# Side-chain swaps in a minibinder against a WG repeat-containing protein

The target was a WG repeat-containing protein, or possibly one domain of it. Its binding site comprised an exposed strand edge near the amino terminus and neighbouring loops.

Target sequence: MFFIVEKKGKFGVMDNRRKWIIKPQNYLIKYFDKDMGFIISDGLYYGIMDMQGKVIIKPQYEEIYKFSNRLYRVKKEDKIEDYKLNKNNKIGIINEKGEFVLEPKFDYINTDKYPFKFIQGAKYGFLDEKARILFEINFAYEDDFNNDILTLANKYWLVQKKAKVKFLI

Starting 68-residue minibinder: SRPPTPAELEEGARAYEQFMSSPGEDPDVDPADLVILSPNLPNGIEIDPDDPAFLAALAERAARRARQ

Folding the sequences together gives this model.
Amino acid sequence: MFFIVEKKGKFGVMDNRRKWIIKPQNYLIKYFDKDMGFIISDGLYYGIMDMQGKVIIKPQYEEIYKFSNRLYRVKKEDKIEDYKLNKNNKIGIINEKGEFVLEPKFDYINTDKYPFKFIQGAKYGFLDEKARILFEINFAYEDDFNNDILTLANKYWLVQKKAKVKFLI
Amino acid sequence: SRPPTPAELEEGARAYEQFMSSPGEDPDVDPADLVILSPNLPNGIEIDPDDPAFLAALAERAARRARQ
Repeated sequence: MFFIVEKKGKFGVMDNRRKWIIKPQNYLIKYFDKDMGFIISDGLYYGIMDMQGKVIIKPQYEEIYKFSNRLYRVKKEDKIEDYKLNKNNKIGIINEKGEFVLEPKFDYINTDKYPFKFIQGAKYGFLDEKARILFEINFAYEDDFNNDILTLANKYWLVQKKAKVKFLI
Repeated sequence: SRPPTPAELEEGARAYEQFMSSPGEDPDVDPADLVILSPNLPNGIEIDPDDPAFLAALAERAARRARQ
């Protein structure tokens, strides 16, 4: 058991006997996740620090959430150019080394329920736990819209069925 | 994460008392100057230090010591 502590604006981690696991340092320590480590912040952006106090992901993301074991859903703030306003922040998936598994081109990625729904423009689909596309449908085409809905329902059912078997084995 | 069980609250309360009573490794750190943001169990369950159930576990342990 360990304690996330703050003293005079500096954050650290101590064990039950008040020995430093992570010595006081300048990042906020927001919370611990057993698969991600410590979620840290510089006051504006989020990053990750391990149990030894090593910064694995420097604070740079507007949002960072667990997607699956060792994968993170991240949202990076778009730079505002002089002639562009209100550019959408895009969602991607990174690994524990901070490398993109999915480039930040997605409008929405679900993290709460397998299989993980995504939206990318007119594309709609589902990801597996390794952020691989199980299937996608592009609703930009008006022809066969009803067939696209039926195809989506059938593929969603098959994906749910396969996921259930995988978790039982 | 889920709420802690009564057993987890008891473990947390015991660990908190050990934390507050231990001399520590740094003599310049007074435990009264620390803000404890989050007690954490090894399984990743976080205990809210302001949770009434946790505070009740601390109070029950203090009452047991006072009766001895």

All structures and binding outcomes here were computed and remain to be tested experimentally.

Initially, the binder's first strand paired with the backbone of target Phe2, Ile4 and Glu6. Its first helix and the following loop lay against target Met1, Phe3 and the region from Met14 to Trp20.

## Glutamine 18 to glutamate, valine 35 to threonine, asparagine 40 to valine

Carrying these swaps, the binder was predicted to bind better than the starting design, and all three were kept. On the helix, Glu18 formed a salt bridge with target Arg17. On the strand, Thr35 preserved the backbone pairing, while Val40 extended its packing from target Phe2 to Ile4 and Phe32. Valine plausibly suited this hydrophobic patch better than polar asparagine, although its effect was not isolated.

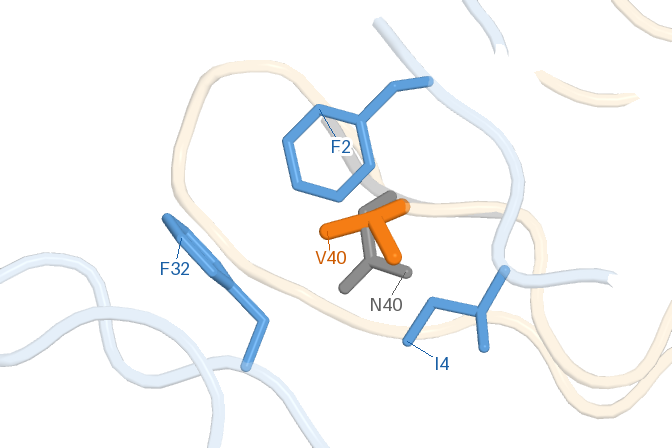
Asparagine 40 to valine (old side chain gray, new orange), with target Phe2, Ile4 and Phe32 (blue). In every panel, a dashed line is a polar contact in that particular model; the text goes by what most predictions agree on, which may be fewer bonds.

## Proline 42 to valine, isoleucine 47 to lysine

If these swaps were made, the predictions indicated, binding would be severely compromised, so neither was kept. Loop residue Pro42 had rested against target Met1, which Ile47 on the second strand only grazed. The variant could not be placed reliably, leaving no new contacts to explain the loss.

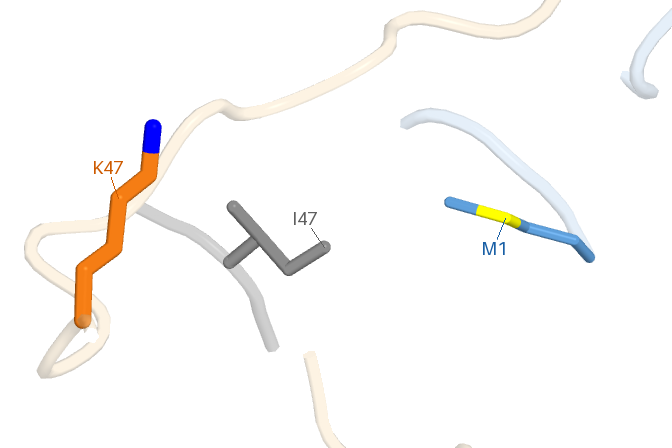
Isoleucine 47 to lysine, overlaid on the earlier pose, with target Met1.

## Valine 29 to aspartate, isoleucine 36 to phenylalanine

Under these swaps, the modelled interface became stronger, and both were carried forward. Loop residue Asp29 formed a salt bridge with target Lys7, which valine had scarcely reached. Phe36 traded isoleucine's contact with target Phe3 for Ile4, Val5, Glu6 and Phe11, while binder Leu37 lost its backbone bond to target Ile4. Either the charge pairing or the rearranged strand may have helped.

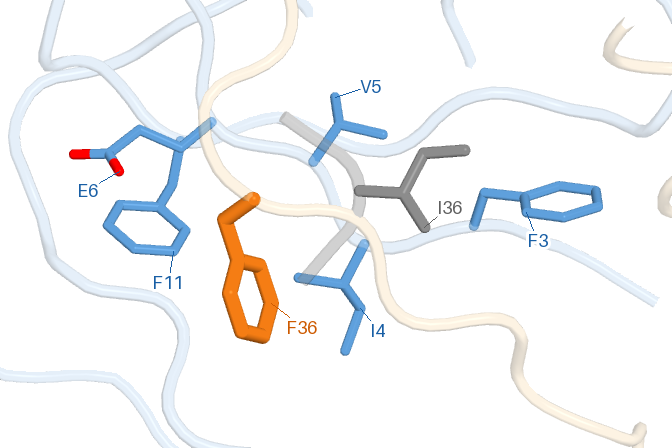
Isoleucine 36 to phenylalanine, with target Phe3 to Glu6 and Phe11.

## Glutamate 18 to serine, leucine 34 to histidine, valine 40 to leucine

The computed interface for this set was far worse than that of the best design so far. Ser18 gave up the salt bridge to target Arg17. In the loop, His34 left target Lys7 for Met14, Arg18 and Trp20, and Leu40 additionally reached target Phe38. The contacts singled out no cause, and the set was dropped.

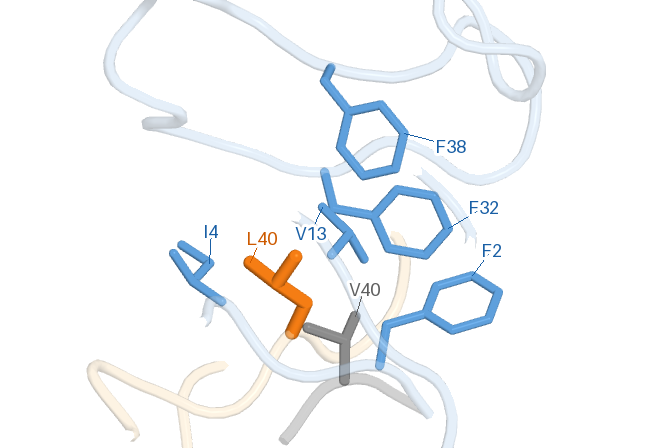
Valine 40 to leucine, with target Phe2, Ile4, Phe32 and Phe38.

## Glutamate 11 to isoleucine, glycine 12 to tyrosine, phenylalanine 19 to tryptophan

These helix swaps were a large loss for predicted binding and were discarded. Ile11 and Trp19 reproduced their predecessors' contacts, whereas Tyr12 pressed against target Met1 and Phe3. A large ring in place of glycine may have disturbed how the helix sat.

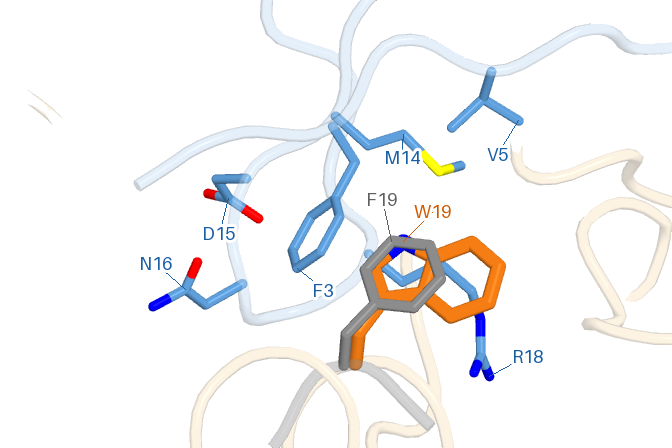
Phenylalanine 19 to tryptophan, with target Phe3, Met14, Asn16 and Arg18.

## Phenylalanine 36 to isoleucine, proline 39 to isoleucine, arginine 61 to tyrosine

The computed verdict on this round was a gain, and all three swaps were adopted. The restored Ile36 returned to target Phe3, which Ile39 also touched, as proline had. Binder Leu37 again paired with target Ile4, while Tyr61, on the second helix, made no lasting target contact. Isoleucine favors strands far more than proline does, so a more regular strand was one plausible explanation.

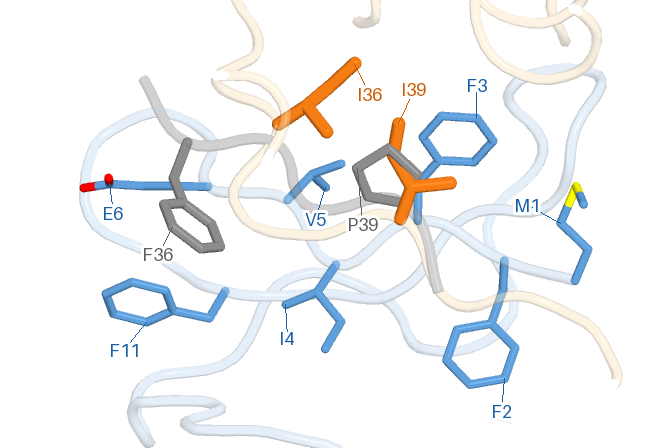
Phenylalanine 36 and proline 39 to isoleucine, with target Met1 to Glu6 and Phe11.

## Threonine 35 to arginine, isoleucine 39 to leucine, aspartate 50 to asparagine

With these swaps, the binder was predicted to bind like the best design so far, which was retained, as in any tie. Arg35 added a salt bridge with target Glu6, and Leu39 reached target Met1 as well as Phe3, without evident benefit. Loop position 50 stayed off the interface.

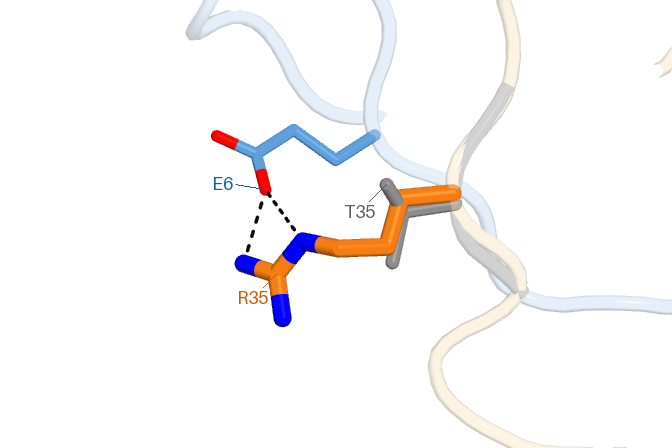
Threonine 35 to arginine, with target Glu6.

## Phenylalanine 19 to tryptophan, leucine 37 to tyrosine, proline 42 to lysine

Were these swaps made, binding would be expected to stay much the same. Trp19 matched phenylalanine's contacts, suggesting that either aromatic ring fitted. Tyr37 kept target Ile4 and Phe11 but released Val5 and Glu6, and Lys42 largely withdrew from target Met1.

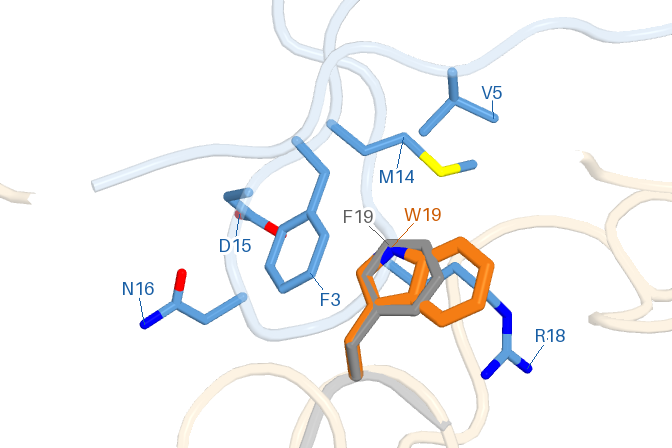
Phenylalanine 19 to tryptophan, with target Phe3, Met14, Asn16 and Arg18.

## Aspartate 28 to glutamate, serine 38 to leucine

Under this pair, the modelled interface became neither stronger nor weaker. Glu28 kept the loop's hydrogen bond to target Lys7. Leu38 remained paired with target Ile4 and reached Tyr31, but binder Val40 and Glu46 lost their respective packing on those residues, so contact seemed merely redistributed.

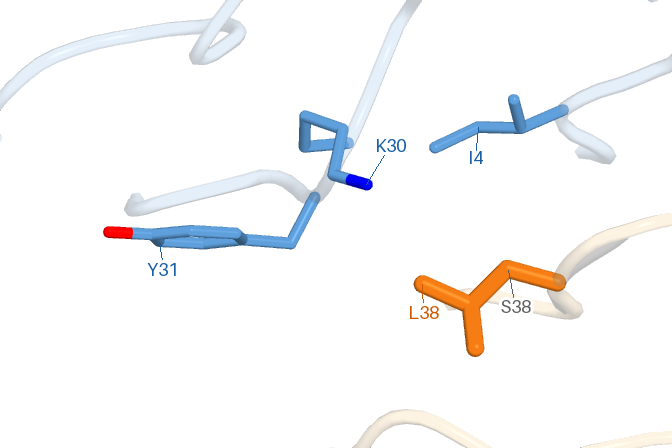
Serine 38 to leucine, with target Ile4, Lys30 and Tyr31.

## Methionine 20 to glutamine, aspartate 29 to tyrosine, valine 40 to isoleucine

The predicted interface here was about equal to that of the best design so far. Ile40 covered the same hydrophobic patch as valine, and helix residue Gln20 gained a backbone hydrogen bond to target Arg18. Tyr29 lay against that arginine and lost the salt bridge to target Lys7, but binder Asp26 took over the bridge, perhaps compensating.

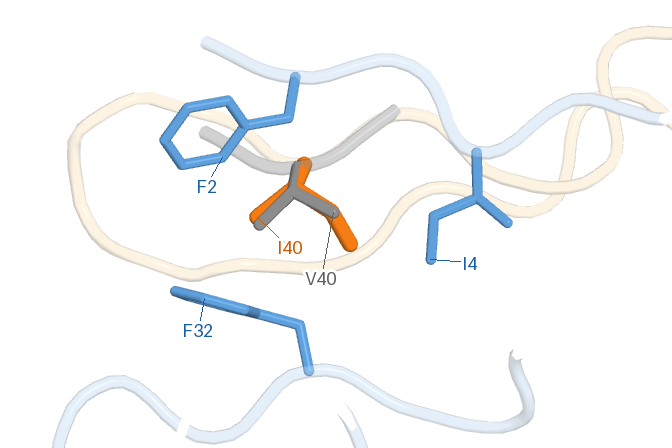
Valine 40 to isoleucine, with target Phe2, Ile4 and Phe32.

## Glutamate 11 to tryptophan, proline 23 to valine, glutamate 46 to methionine

These swaps were neutral for predicted binding. Trp11 still touched target Met1, and Val23 kept the loop's backbone bond to target Arg18. On the second strand, Met46 stayed against target Tyr31 and replaced a hydrogen bond to Phe32 with packing, apparently an even exchange.

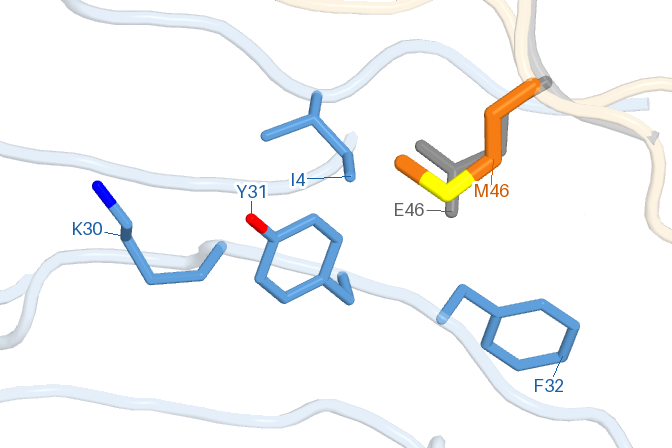
Glutamate 46 to methionine, with target Tyr31 and Phe32.

## Glutamate 11 to aspartate, glutamate 18 to histidine

The computed verdict on this pair was neutral. The shorter Asp11 hardly reached target Met1, while His18 stayed against target Asn16 but lost the salt bridge to Arg17. That bridge therefore appeared dispensable in this setting.

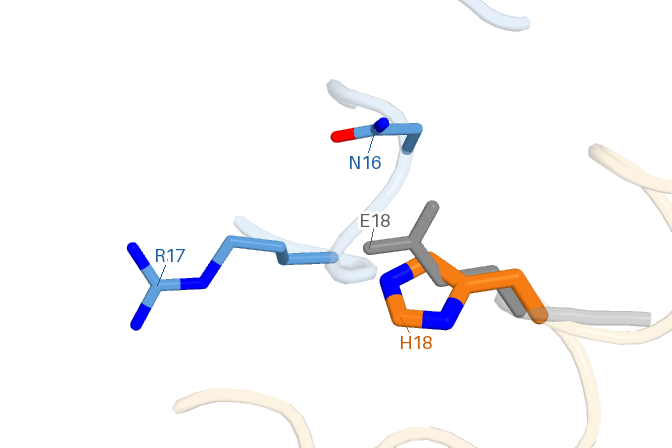
Glutamate 18 to histidine, with target Asn16 and Arg17.

## Alanine 15 to lysine, aspartate 33 to alanine, isoleucine 39 to histidine

Carrying these swaps, the binder was predicted to bind worse than the best design so far, and they were dropped. On the helix, Lys15 kept target Met1 but exchanged Phe3 for Asn16. His39 still met target Phe3, and loop position 33 remained peripheral. The more polar side chains at 15 and 39 may have suited this hydrophobic surface poorly.

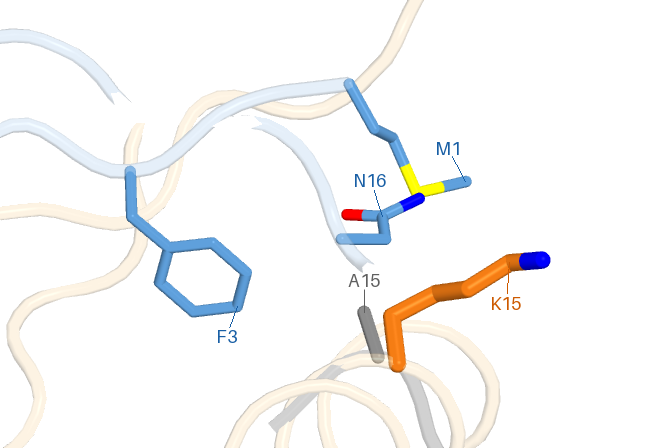
Alanine 15 to lysine, with target Met1, Phe3 and Asn16.

## Aspartate 29 to glutamate, threonine 35 to tyrosine

If this pair were introduced, predicted binding would be essentially untouched. Glu29 formed salt bridges with both target Lys7 and Arg18 but gave up aspartate's contacts with Met14 and Trp20. Tyr35 kept the backbone bond to target Glu6, an interaction that demanded no particular side chain.

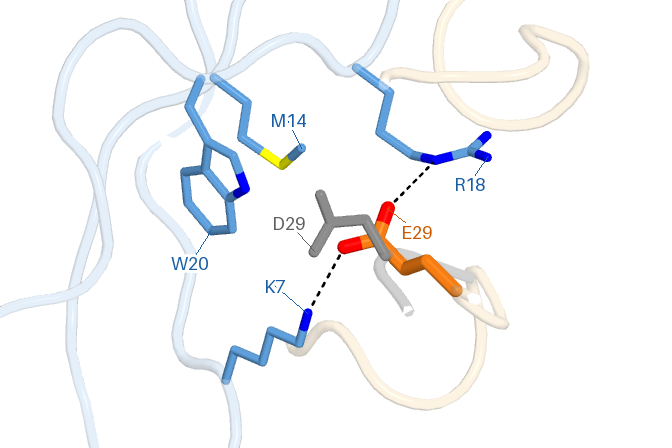
Aspartate 29 to glutamate, with target Lys7, Met14, Arg18 and Trp20.

## Phenylalanine 19 to aspartate, isoleucine 39 to valine, valine 40 to phenylalanine

Under these swaps, the modelled interface weakened, and none was kept. Asp19 lost the packing on target Met14 and the backbone bond to Asn16, and neighbouring binder Glu18 lost its salt bridge. Because Val39 and Phe40 retained their predecessors' contacts, replacing a well-packed ring with a small charged group was the likeliest cause.

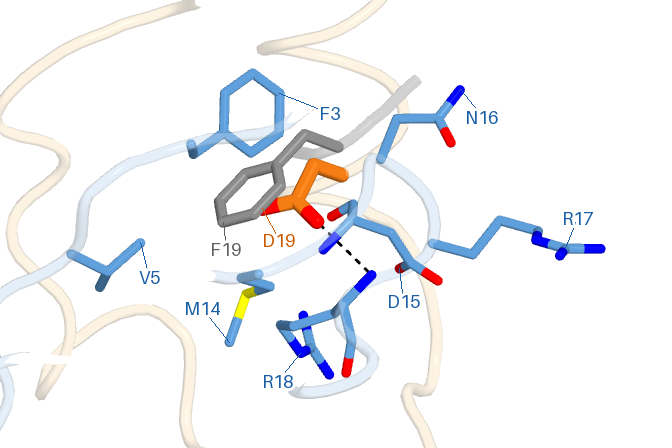
Phenylalanine 19 to aspartate, with target Phe3, Met14, Asn16 and Arg18.

## Glutamate 11 to serine, aspartate 28 to asparagine, leucine 34 to proline

The computed interface for this set roughly matched that of the best design so far. Ser11 only brushed target Met1, and Asn28 lost a bond to target Lys7 that binder Asp30 then supplied. Pro34 kept target Lys7 and Met14 while exchanging Arg18 for Val5, suggesting an adaptable loop.

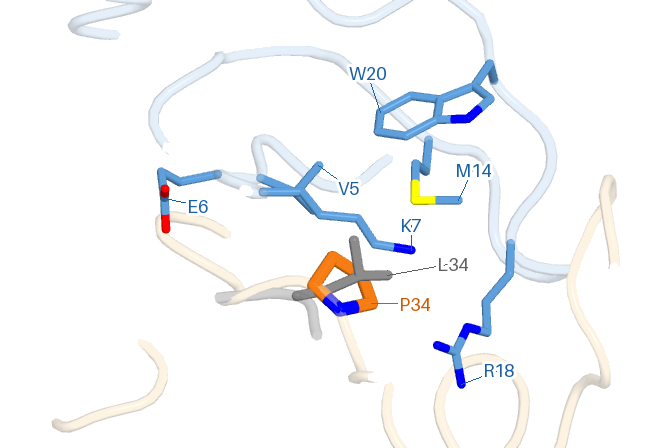
Leucine 34 to proline, with target Val5, Lys7, Met14 and Arg18.

## Threonine 35 to arginine, glutamate 46 to aspartate

This pair was neutral for predicted binding. Arg35 again formed a salt bridge with target Glu6, while the shorter Asp46 lost hold of target Tyr31 and Phe32. The effects may have cancelled, or both may have been small.

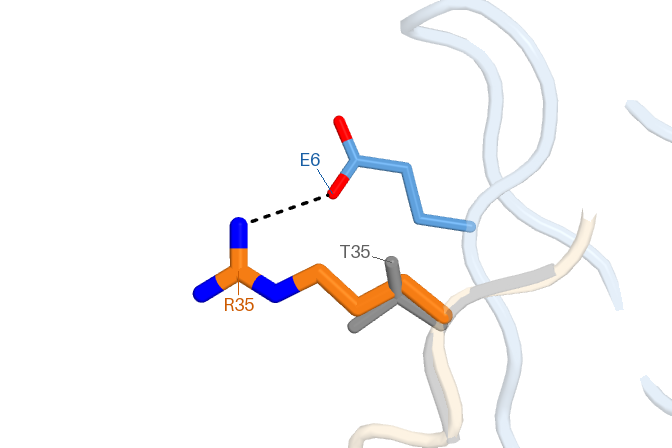
Threonine 35 to arginine, with target Glu6.

## Glutamate 25 to aspartate, isoleucine 39 to leucine, valine 40 to tyrosine

The computed verdict on this round was a tie. Loop residue Asp25 gained a salt bridge with target Lys19 and a hydrogen bond to Trp20, and Leu39 stayed on target Phe3. Tyr40 kept valine's contacts and hydrogen-bonded to the backbone of target Phe32. Packing lost at binder Ala15, Asp29 and Ser38 possibly offset these additions.

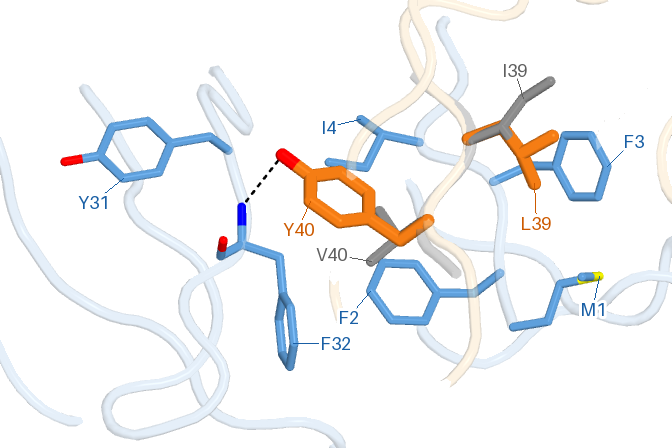
Valine 40 to tyrosine and isoleucine 39 to leucine, with target Met1 to Ile4, Tyr31 and Phe32.

## Aspartate 28 to glycine, aspartate 30 to proline, alanine 62 to arginine

Carrying these swaps, the binder was expected to bind like the best design so far. Gly28 lost the bond to target Lys7, Pro30 just grazed target Arg18, and position 62 on the second helix stayed off the interface. These side chains seemed to matter little.

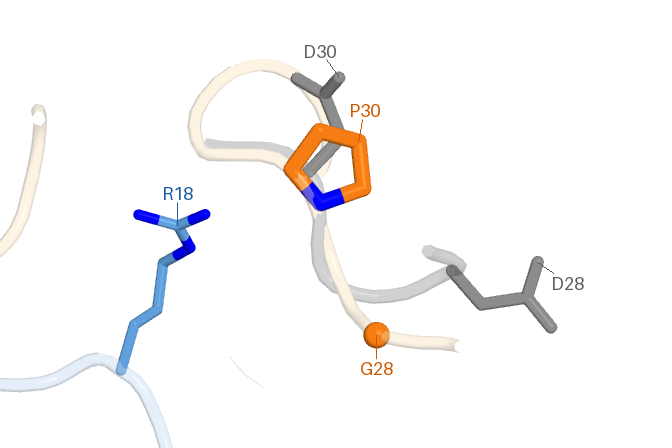
Aspartate 28 to glycine and aspartate 30 to proline near target Arg18, with the old binder overlaid on the new pose.

## The resulting design and the target's preferences

The best design overall came from the sixth round and was predicted to bind far better than the start. It differed by Glu18, Asp29, Thr35, Ile39, Val40 and Tyr61, none of which was tested alone.

Final sequence: SRPPTPAELEEGARAYEEFMSSPGEDPDDDPADLTILSIVLPNGIEIDPDDPAFLAALAEYAARRARQ

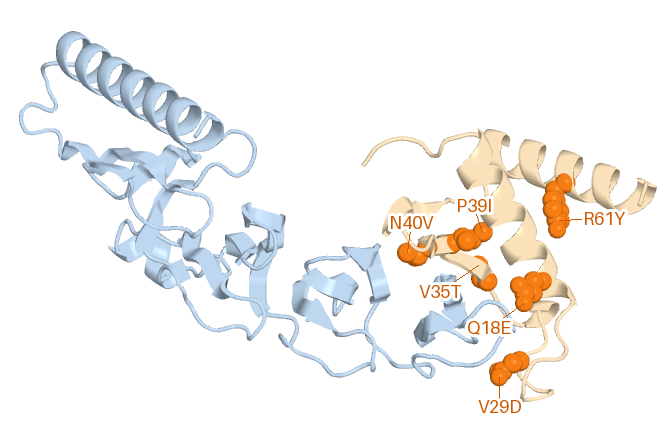
The final complex, with the target pale blue, the binder pale orange and side chains differing from the start as orange spheres.

The predictions favored a binder strand, from position 35 to 40, paired with the backbone of target Phe2, Ile4 and Glu6 and hydrophobic on both faces. Aliphatic side chains at 36 and 39 covered target Phe3, while Leu37 lay on target Ile4 and Phe11. Position 40 met target Phe2, Ile4 and Phe32 with valine, and isoleucine or tyrosine was tolerated there.

On the helix, the predictions favored an aromatic residue at 19, against target Phe3 and Met14, and small residues at 12 and 15. An acidic loop residue near target Lys7 also appeared suitable, but extra salt bridges brought no evident gain, and positions 11, 28 and 35 accepted varied side chains.

The changes to avoid, each inferred from combined swaps, were bulk at 12, charge at 15 or 19, and histidine at 39. The predictions also strongly disfavored Val42 with Lys47, and Ser18 with His34 and Leu40.